A minibinder against ribosomal large subunit pseudouridine synthase C

The binder covered a patch of loops, strands and a short stretch of helix on ribosomal large subunit pseudouridine synthase C from Bacteroidota. This surface mixed proline, aromatic and aliphatic side chains with polar groups and exposed backbone.

The target sequence: MVHGQTTNMTKVNIKYENLPVTDKDVLYEDNHLIAINKRAGDIVQVDTTGDESLEDKVKKYIAQKYDKPNGAFLGVVHRLDRPVSGVILFAKTSKALDRINKMFKNREMNKTYYAVVRTKPYPPAGNLVHWLVKNPQKNVTKAYDHEVPGSLRSELNFRVVGELNGYTLIRVDPITGRPHQIRVQLSTLGSPIVGDNKYGYPRGSLRKSISLHARRLEFIHPIKQENIIITAPVPHDGFWEKFEGMMEE

The starting binder, 64 residues long: MEIKTFTAETPEGRLDITYFVRTFELRGEERPLLSVKINGKWQFASIPERIKEVLAELERLSRQ

Predicted structure:
Amino acid sequence: MVHGQTTNMTKVNIKYENLPVTDKDVLYEDNHLIAINKRAGDIVQVDTTGDESLEDKVKKYIAQKYDKPNGAFLGVVHRLDRPVSGVILFAKTSKALDRINKMFKNREMNKTYYAVVRTKPYPPAGNLVHWLVKNPQKNVTKAYDHEVPGSLRSELNFRVVGELNGYTLIRVDPITGRPHQIRVQLSTLGSPIVGDNKYGYPRGSLRKSISLHARRLEFIHPIKQENIIITAPVPHDGFWEKFEGMMEE
Amino acid sequence: MEIKTFTAETPEGRLDITYFVRTFELRGEERPLLSVKINGKWQFASIPERIKEVLAELERLSRQ
Repeated sequence: MVHGQTTNMTKVNIKYENLPVTDKDVLYEDNHLIAINKRAGDIVQVDTTGDESLEDKVKKYIAQKYDKPNGAFLGVVHRLDRPVSGVILFAKTSKALDRINKMFKNREMNKTYYAVVRTKPYPPAGNLVHWLVKNPQKNVTKAYDHEVPGSLRSELNFRVVGELNGYTLIRVDPITGRPHQIRVQLSTLGSPIVGDNKYGYPRGSLRKSISLHARRLEFIHPIKQENIIITAPVPHDGFWEKFEGMMEE
Repeated sequence: MEIKTFTAETPEGRLDITYFVRTFELRGEERPLLSVKINGKWQFASIPERIKEVLAELERLSRQ
């Protein structure tokens, strides 16, 4: 049964491949940190589905690589939504976990995303501020123009950087990191992300992913005190590659 | 859509304001979006009640 017309509405499962983490997925690694190019479909931490998490896969990778039969420590410092691809950072030590957590809280982590949309936003650049409320039962986030009880302030900058074949590429620089933040905030412009049916992209076929990619993470290493730049290659899917030449360094 | 531009003098300084409302379709429903540029920076409102409030304030400022 195909969703969107006459399908059974209880559930339509989009099957994600369950692939292990290998050296090809590692964007950066040292004694304290490891960064992975997350695939769309990986969950960062175990949820109600029970599917193997990216956290578990990275622990297995480290344990195998460094011969740790009792397992590896791994600290989660931020998350990407399941259908989102790109750079995700983990802490390999409790010291790094504590410091990176503070750096995220203090806005010391510079994040760059790219989104592909079908409807070009107008004006083509700006600053979005909303107060977001999550409905945990529906796993849907609503944006308000003002603070309401239970809301979290959310801020991002966006800019159109190119157009191709009726699609628009948007650079997004989030200031805050709230669940579903970029997805809901772009939808308030009338520019839902391609594939993001939850936030208003029209249904026409089943989608495994949304066209949102965590492209770059830049920060001062909390222990080495060096500037670190981590860039995740776009998914190799015949679609994302067409936009890579428009992306800013 | 009708783009409106004015300046206003306030105790905190001069404001250069451009604003307009556009509509778009999301999930088969038309939705408004108010866009306001104040001294070169764009801000937005999308909730109808809030849009009405901001438009009333912008019109008040434009008459000063």

Every structure and outcome here reflects how a computational model saw the interface, and none was measured in a laboratory.

At the start, the binder's second strand laid F20, R22, F24 and L26 along a path from target Y122, past L189 and G190, to P192 and G200. Its fourth strand brought W42 and F44 against target P123, and the following loop met target D145. Each mutation was made in the working design, meaning the best one so far, and judged against it.

F24->H, in the binder's second strand, was expected to reduce affinity sharply. The phenylalanine had rested against target L189 and G190, and with histidine the binder could not be placed reliably. A leucine and a glycine offer a largely nonpolar surface, which probably suited the smaller, more polar imidazole poorly.

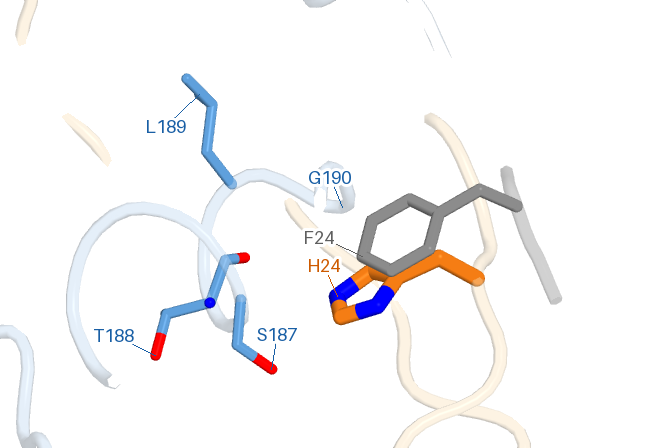
F24->H beside target S187, T188, L189 and G190, with the old side chain in gray, the new one in orange and target residues in blue. Here and below, any dashes link polar atoms that lie close in one sampled model; only those that persist from model to model count as bonds in the text.

V54->L, in the binder's first helix, was expected to enhance affinity. Neither side chain made steady contact with the target, but binder F44 gained contacts with target G126 and N127. The larger leucine may have adjusted the binder's own packing and so the seating of its fourth strand. This became the working design.

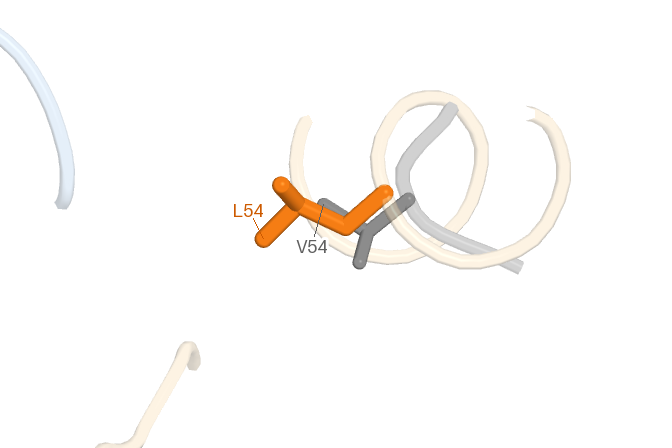
V54->L, with no target residue near enough to be drawn.

With R50->H, in the same helix, predicted affinity was essentially unchanged. Arginine had lain against target D145, and histidine kept that contact while adding a hydrogen bond to it. Elsewhere, binder R27 lost touch with target Y199, so gain and loss may have cancelled. The working design kept R50.

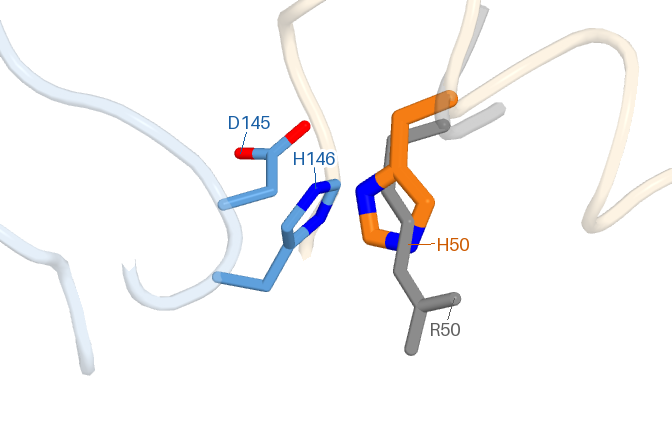
R50->H with target D145 and H146.

A large drop in affinity was predicted for R22->T, in the second strand. The arginine had donated hydrogen bonds to the backbone of target Y122 and L189, linking separate segments of the site. The threonine design had no dependable binding mode, presumably because so short a side chain could not span that distance.

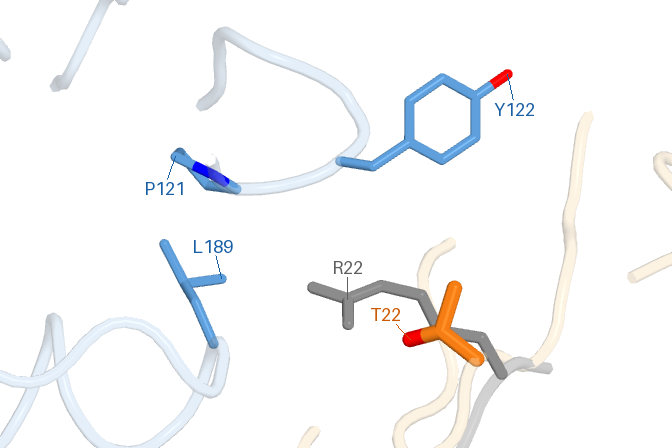
R22->T laid onto the working design's pose, with target P121, Y122 and L189.

Q43->I, in the fourth strand, was expected to reduce affinity. Glutamine only grazed target N127, and isoleucine did the same, so the contacts did not explain the loss. A purely hydrocarbon side chain may simply be a poorer neighbour for an asparagine amide.

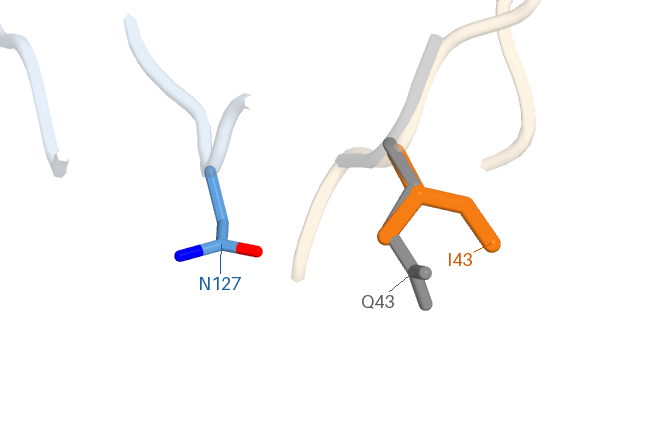
Q43->I next to target N127.

One position earlier, W42->I was expected to reduce affinity greatly. The tryptophan ring had leaned on target P123 while its backbone hydrogen-bonded to the backbone of target N127. No convincing complex emerged with isoleucine. Flat aromatic faces pair well with proline rings, and losing that support may also have unsettled the backbone pairing.

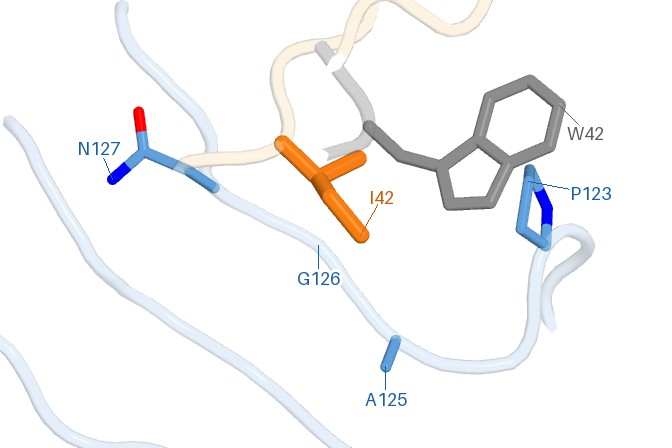
W42->I with target P123, A125, G126 and N127.

The design carrying S46->E, in the loop after the fourth strand, fell far behind in predicted affinity. Serine had hydrogen-bonded to target D145 through both its backbone and its side chain, whereas glutamate left the binder's position uncertain. It would have brought extra bulk and a negative charge up to the aspartate, and either could have hurt.

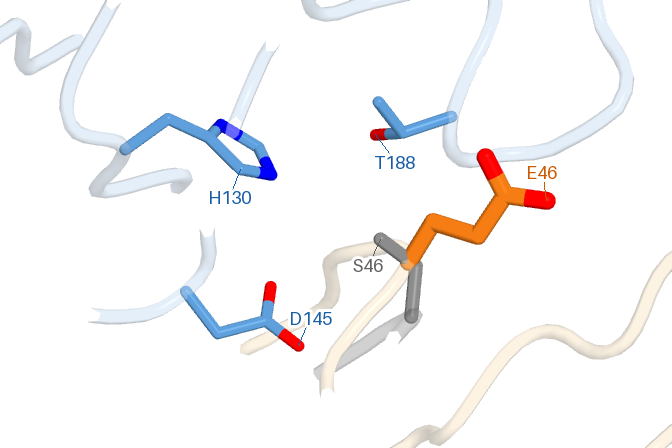
S46->E superposed on the working design's pose, with target H130, D145 and T188.

W42->N was expected to cost a great deal of affinity. Asparagine could in principle keep the backbone bond to target N127, but it has no broad ring to cover P123, and the model found no reliable arrangement. Since a hydrophobic and a polar replacement had both failed, the indole's size and shape probably mattered.

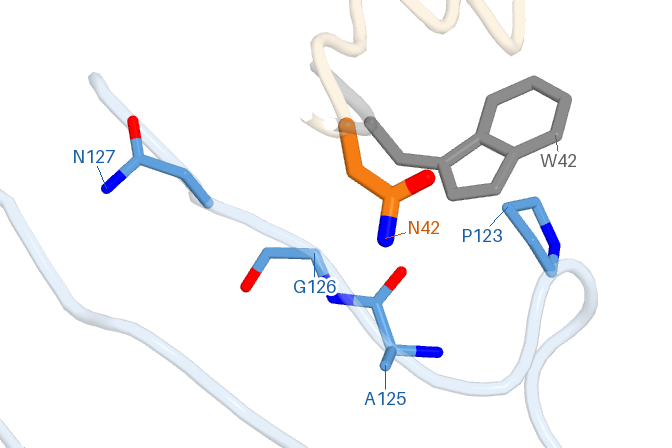
W42->N laid onto the working design's pose, near target P123, A125, G126 and N127.

For S46->T, the prediction was a steep reduction in affinity. Threonine retains the hydroxyl that serine had offered target D145, yet the binder no longer settled convincingly on the site. The only addition was a methyl group, suggesting that the loop had little spare room or needed a conformation that a branched side chain disfavors.

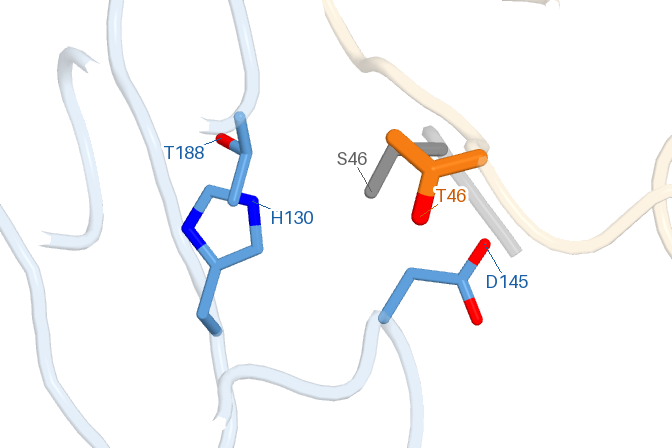
S46->T with target H130, D145 and T188.

Q43->K was expected to enhance affinity. Like the glutamine before it, lysine only brushed target N127 in this structure, so no new contact accounted for the gain. A long, flexible side chain with a polar tip may suit this spot better than isoleucine did, with the positive charge perhaps adding something. K43 joined L54 in the working design.

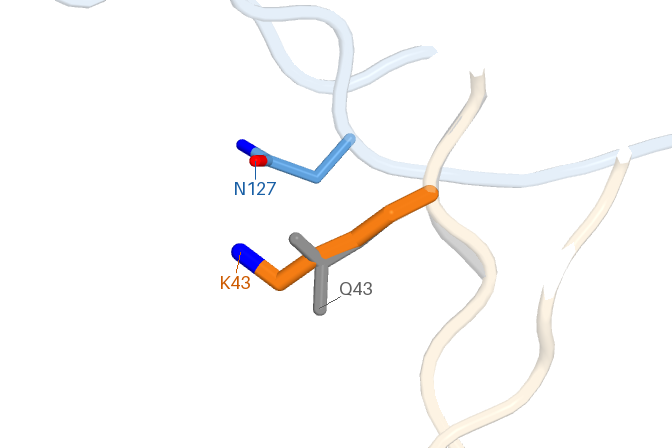
Q43->K beside target N127.

In the third strand, L33->W was expected to reduce affinity severely. The leucine had made a hydrophobic contact with target L189, and the tryptophan design could not be docked with any certainty. Binder F24 and F44 also converged on that target leucine, so an indole probably overfilled the space.

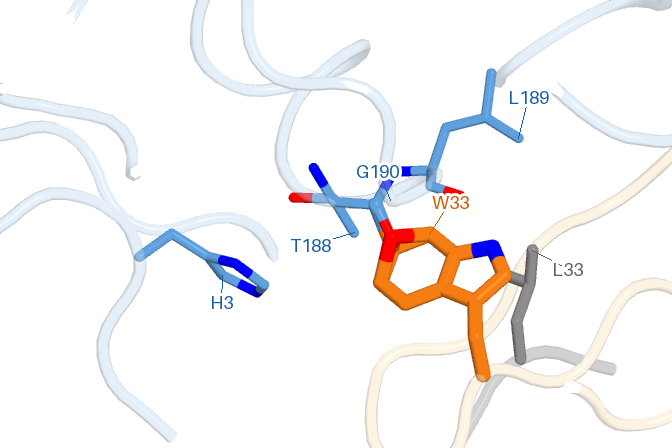
L33->W with target H3, T188, L189 and G190.

Much lower affinity was predicted for S35->V, further along that strand. Serine had sat against target P123, and valine gave no trustworthy placement. A nonpolar group might seem a natural partner for proline, but binder F20, W42 and F44 already surrounded it, and there may have been room only for a small residue.

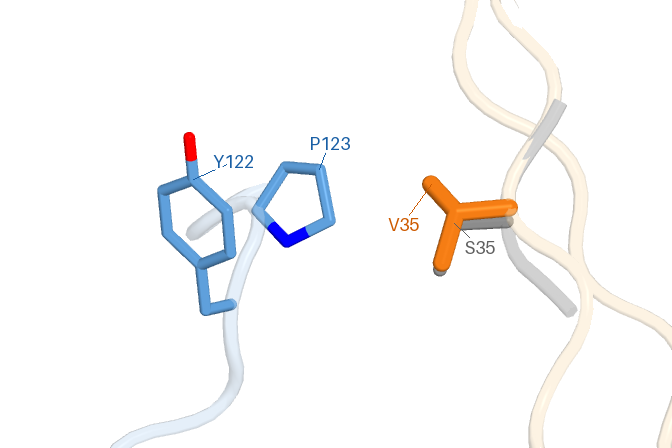
S35->V near target Y122 and P123.

F20->L, in the second strand, was expected to reduce affinity substantially. Phenylalanine had touched both Y122 and P123 of the target, while leucine reached only Y122. Binder R22 also lost its hydrogen bond to the Y122 backbone, S35 its contact with P123, and W42 its backbone pairing with target N127. The ring thus appeared to help hold its neighbours in position.

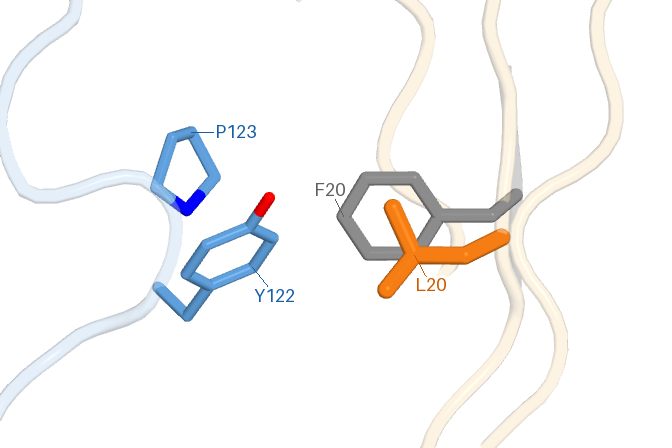
F20->L with target Y122 and P123.

S46->L brought a large loss of predicted affinity. In the working design at this stage, serine held target D145 through a backbone hydrogen bond alone, and leucine left the complex poorly defined. With acidic, polar and nonpolar replacements all faring badly, the simplest inference was that serine's small size let the loop approach the aspartate.

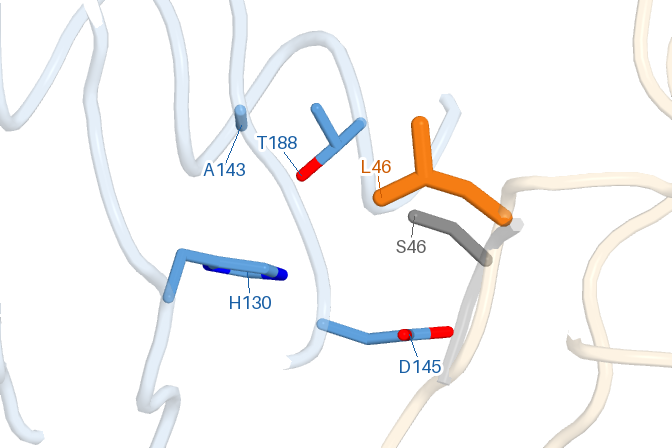
S46->L with target H130, A143, D145 and T188.

Next door in the loop, I47->D was expected to enhance affinity. Isoleucine had lain against target D145 and bonded to it through the backbone, and aspartate did the same. The contacts therefore left the gain unexplained, and like charges would ordinarily repel. Perhaps the carboxylate faced solvent or favored the loop's bound shape. D47 was carried forward with K43 and L54.

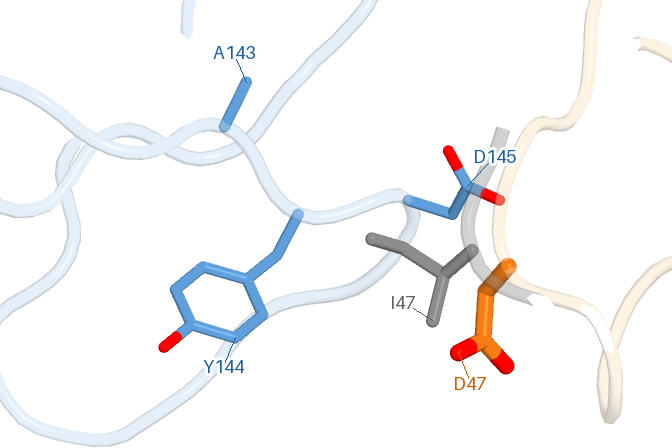
I47->D alongside target A143, Y144 and D145.

Affinity was expected to fall sharply with F44->I, in the fourth strand. The phenyl ring had nestled among target P123, G126, N127, L128, F158 and L189, a mostly hydrophobic cluster. With isoleucine there was no credible bound arrangement. Although also hydrophobic, the shorter, branched side chain probably could not fill the same space.

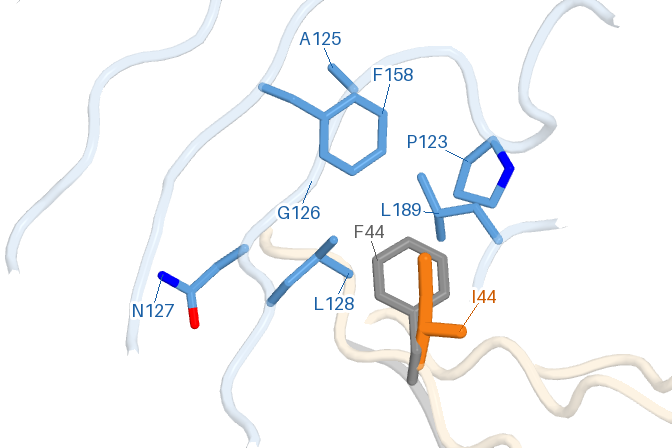
F44->I among target P123, A125, G126, N127, L128, F158 and L189.

R22->K was expected to reduce affinity. Lysine kept the hydrogen bond to the backbone of target Y122 but lost the one to L189, and binder K41 slipped away from target N127. Length and charge seemed to preserve part of what threonine had lost, while bridging both backbone sites probably required arginine's broad guanidinium group.

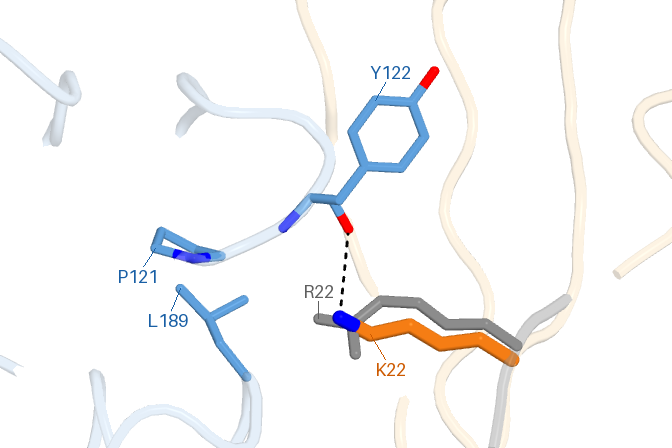
R22->K with target P121, Y122 and L189.

K43->T left expected affinity about where it was. In the working design, lysine now formed a hydrogen bond to target N127, whereas threonine scarcely reached it, so that bond apparently contributed little. Threonine is polar and sits well in strands, which may have compensated. The working design kept K43.

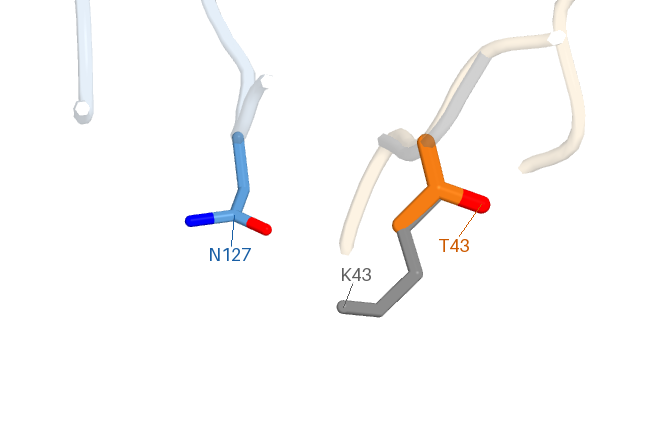
K43->T next to target N127.

The best design overall was V54->L/Q43->K/I47->D. It had a confidently modelled interface, and its mutations together were expected to enhance affinity greatly over the start.

Its sequence: MEIKTFTAETPEGRLDITYFVRTFELRGEERPLLSVKINGKWKFASDPERIKELLAELERLSRQ

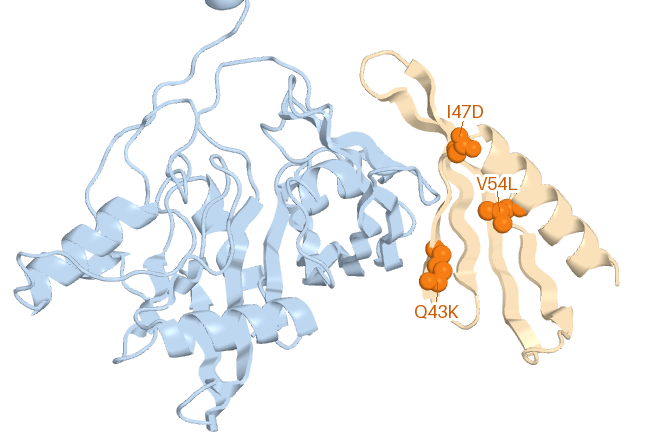
The whole final complex, with the target in pale blue, the binder in pale orange and the side chains from V54->L/Q43->K/I47->D as orange spheres.

For this target, the predictions favored aromatic side chains at the heart of the binder's interface: F20 on target Y122 and P123, W42 on P123, F44 in the cluster around L128 and F158, and F24 on L189 and G190. They also favored arginine at binder position 22, bridging the backbone of target Y122 and L189. Hydrogen bonds from the binder's own backbone completed the site, from position 42 to target N127 and from positions 46 and 47 to target D145.

The predicted gains came from around that core, with leucine at binder position 54, aspartate at 47 and lysine at 43, where threonine did about as well and isoleucine did poorly. Position 50 accepted arginine or histidine. The predictions argued against trading the aromatic rings for smaller side chains, shortening R22, or adding bulk at L33, S35 or S46, where the leucine and the small serines appeared to be all that would fit.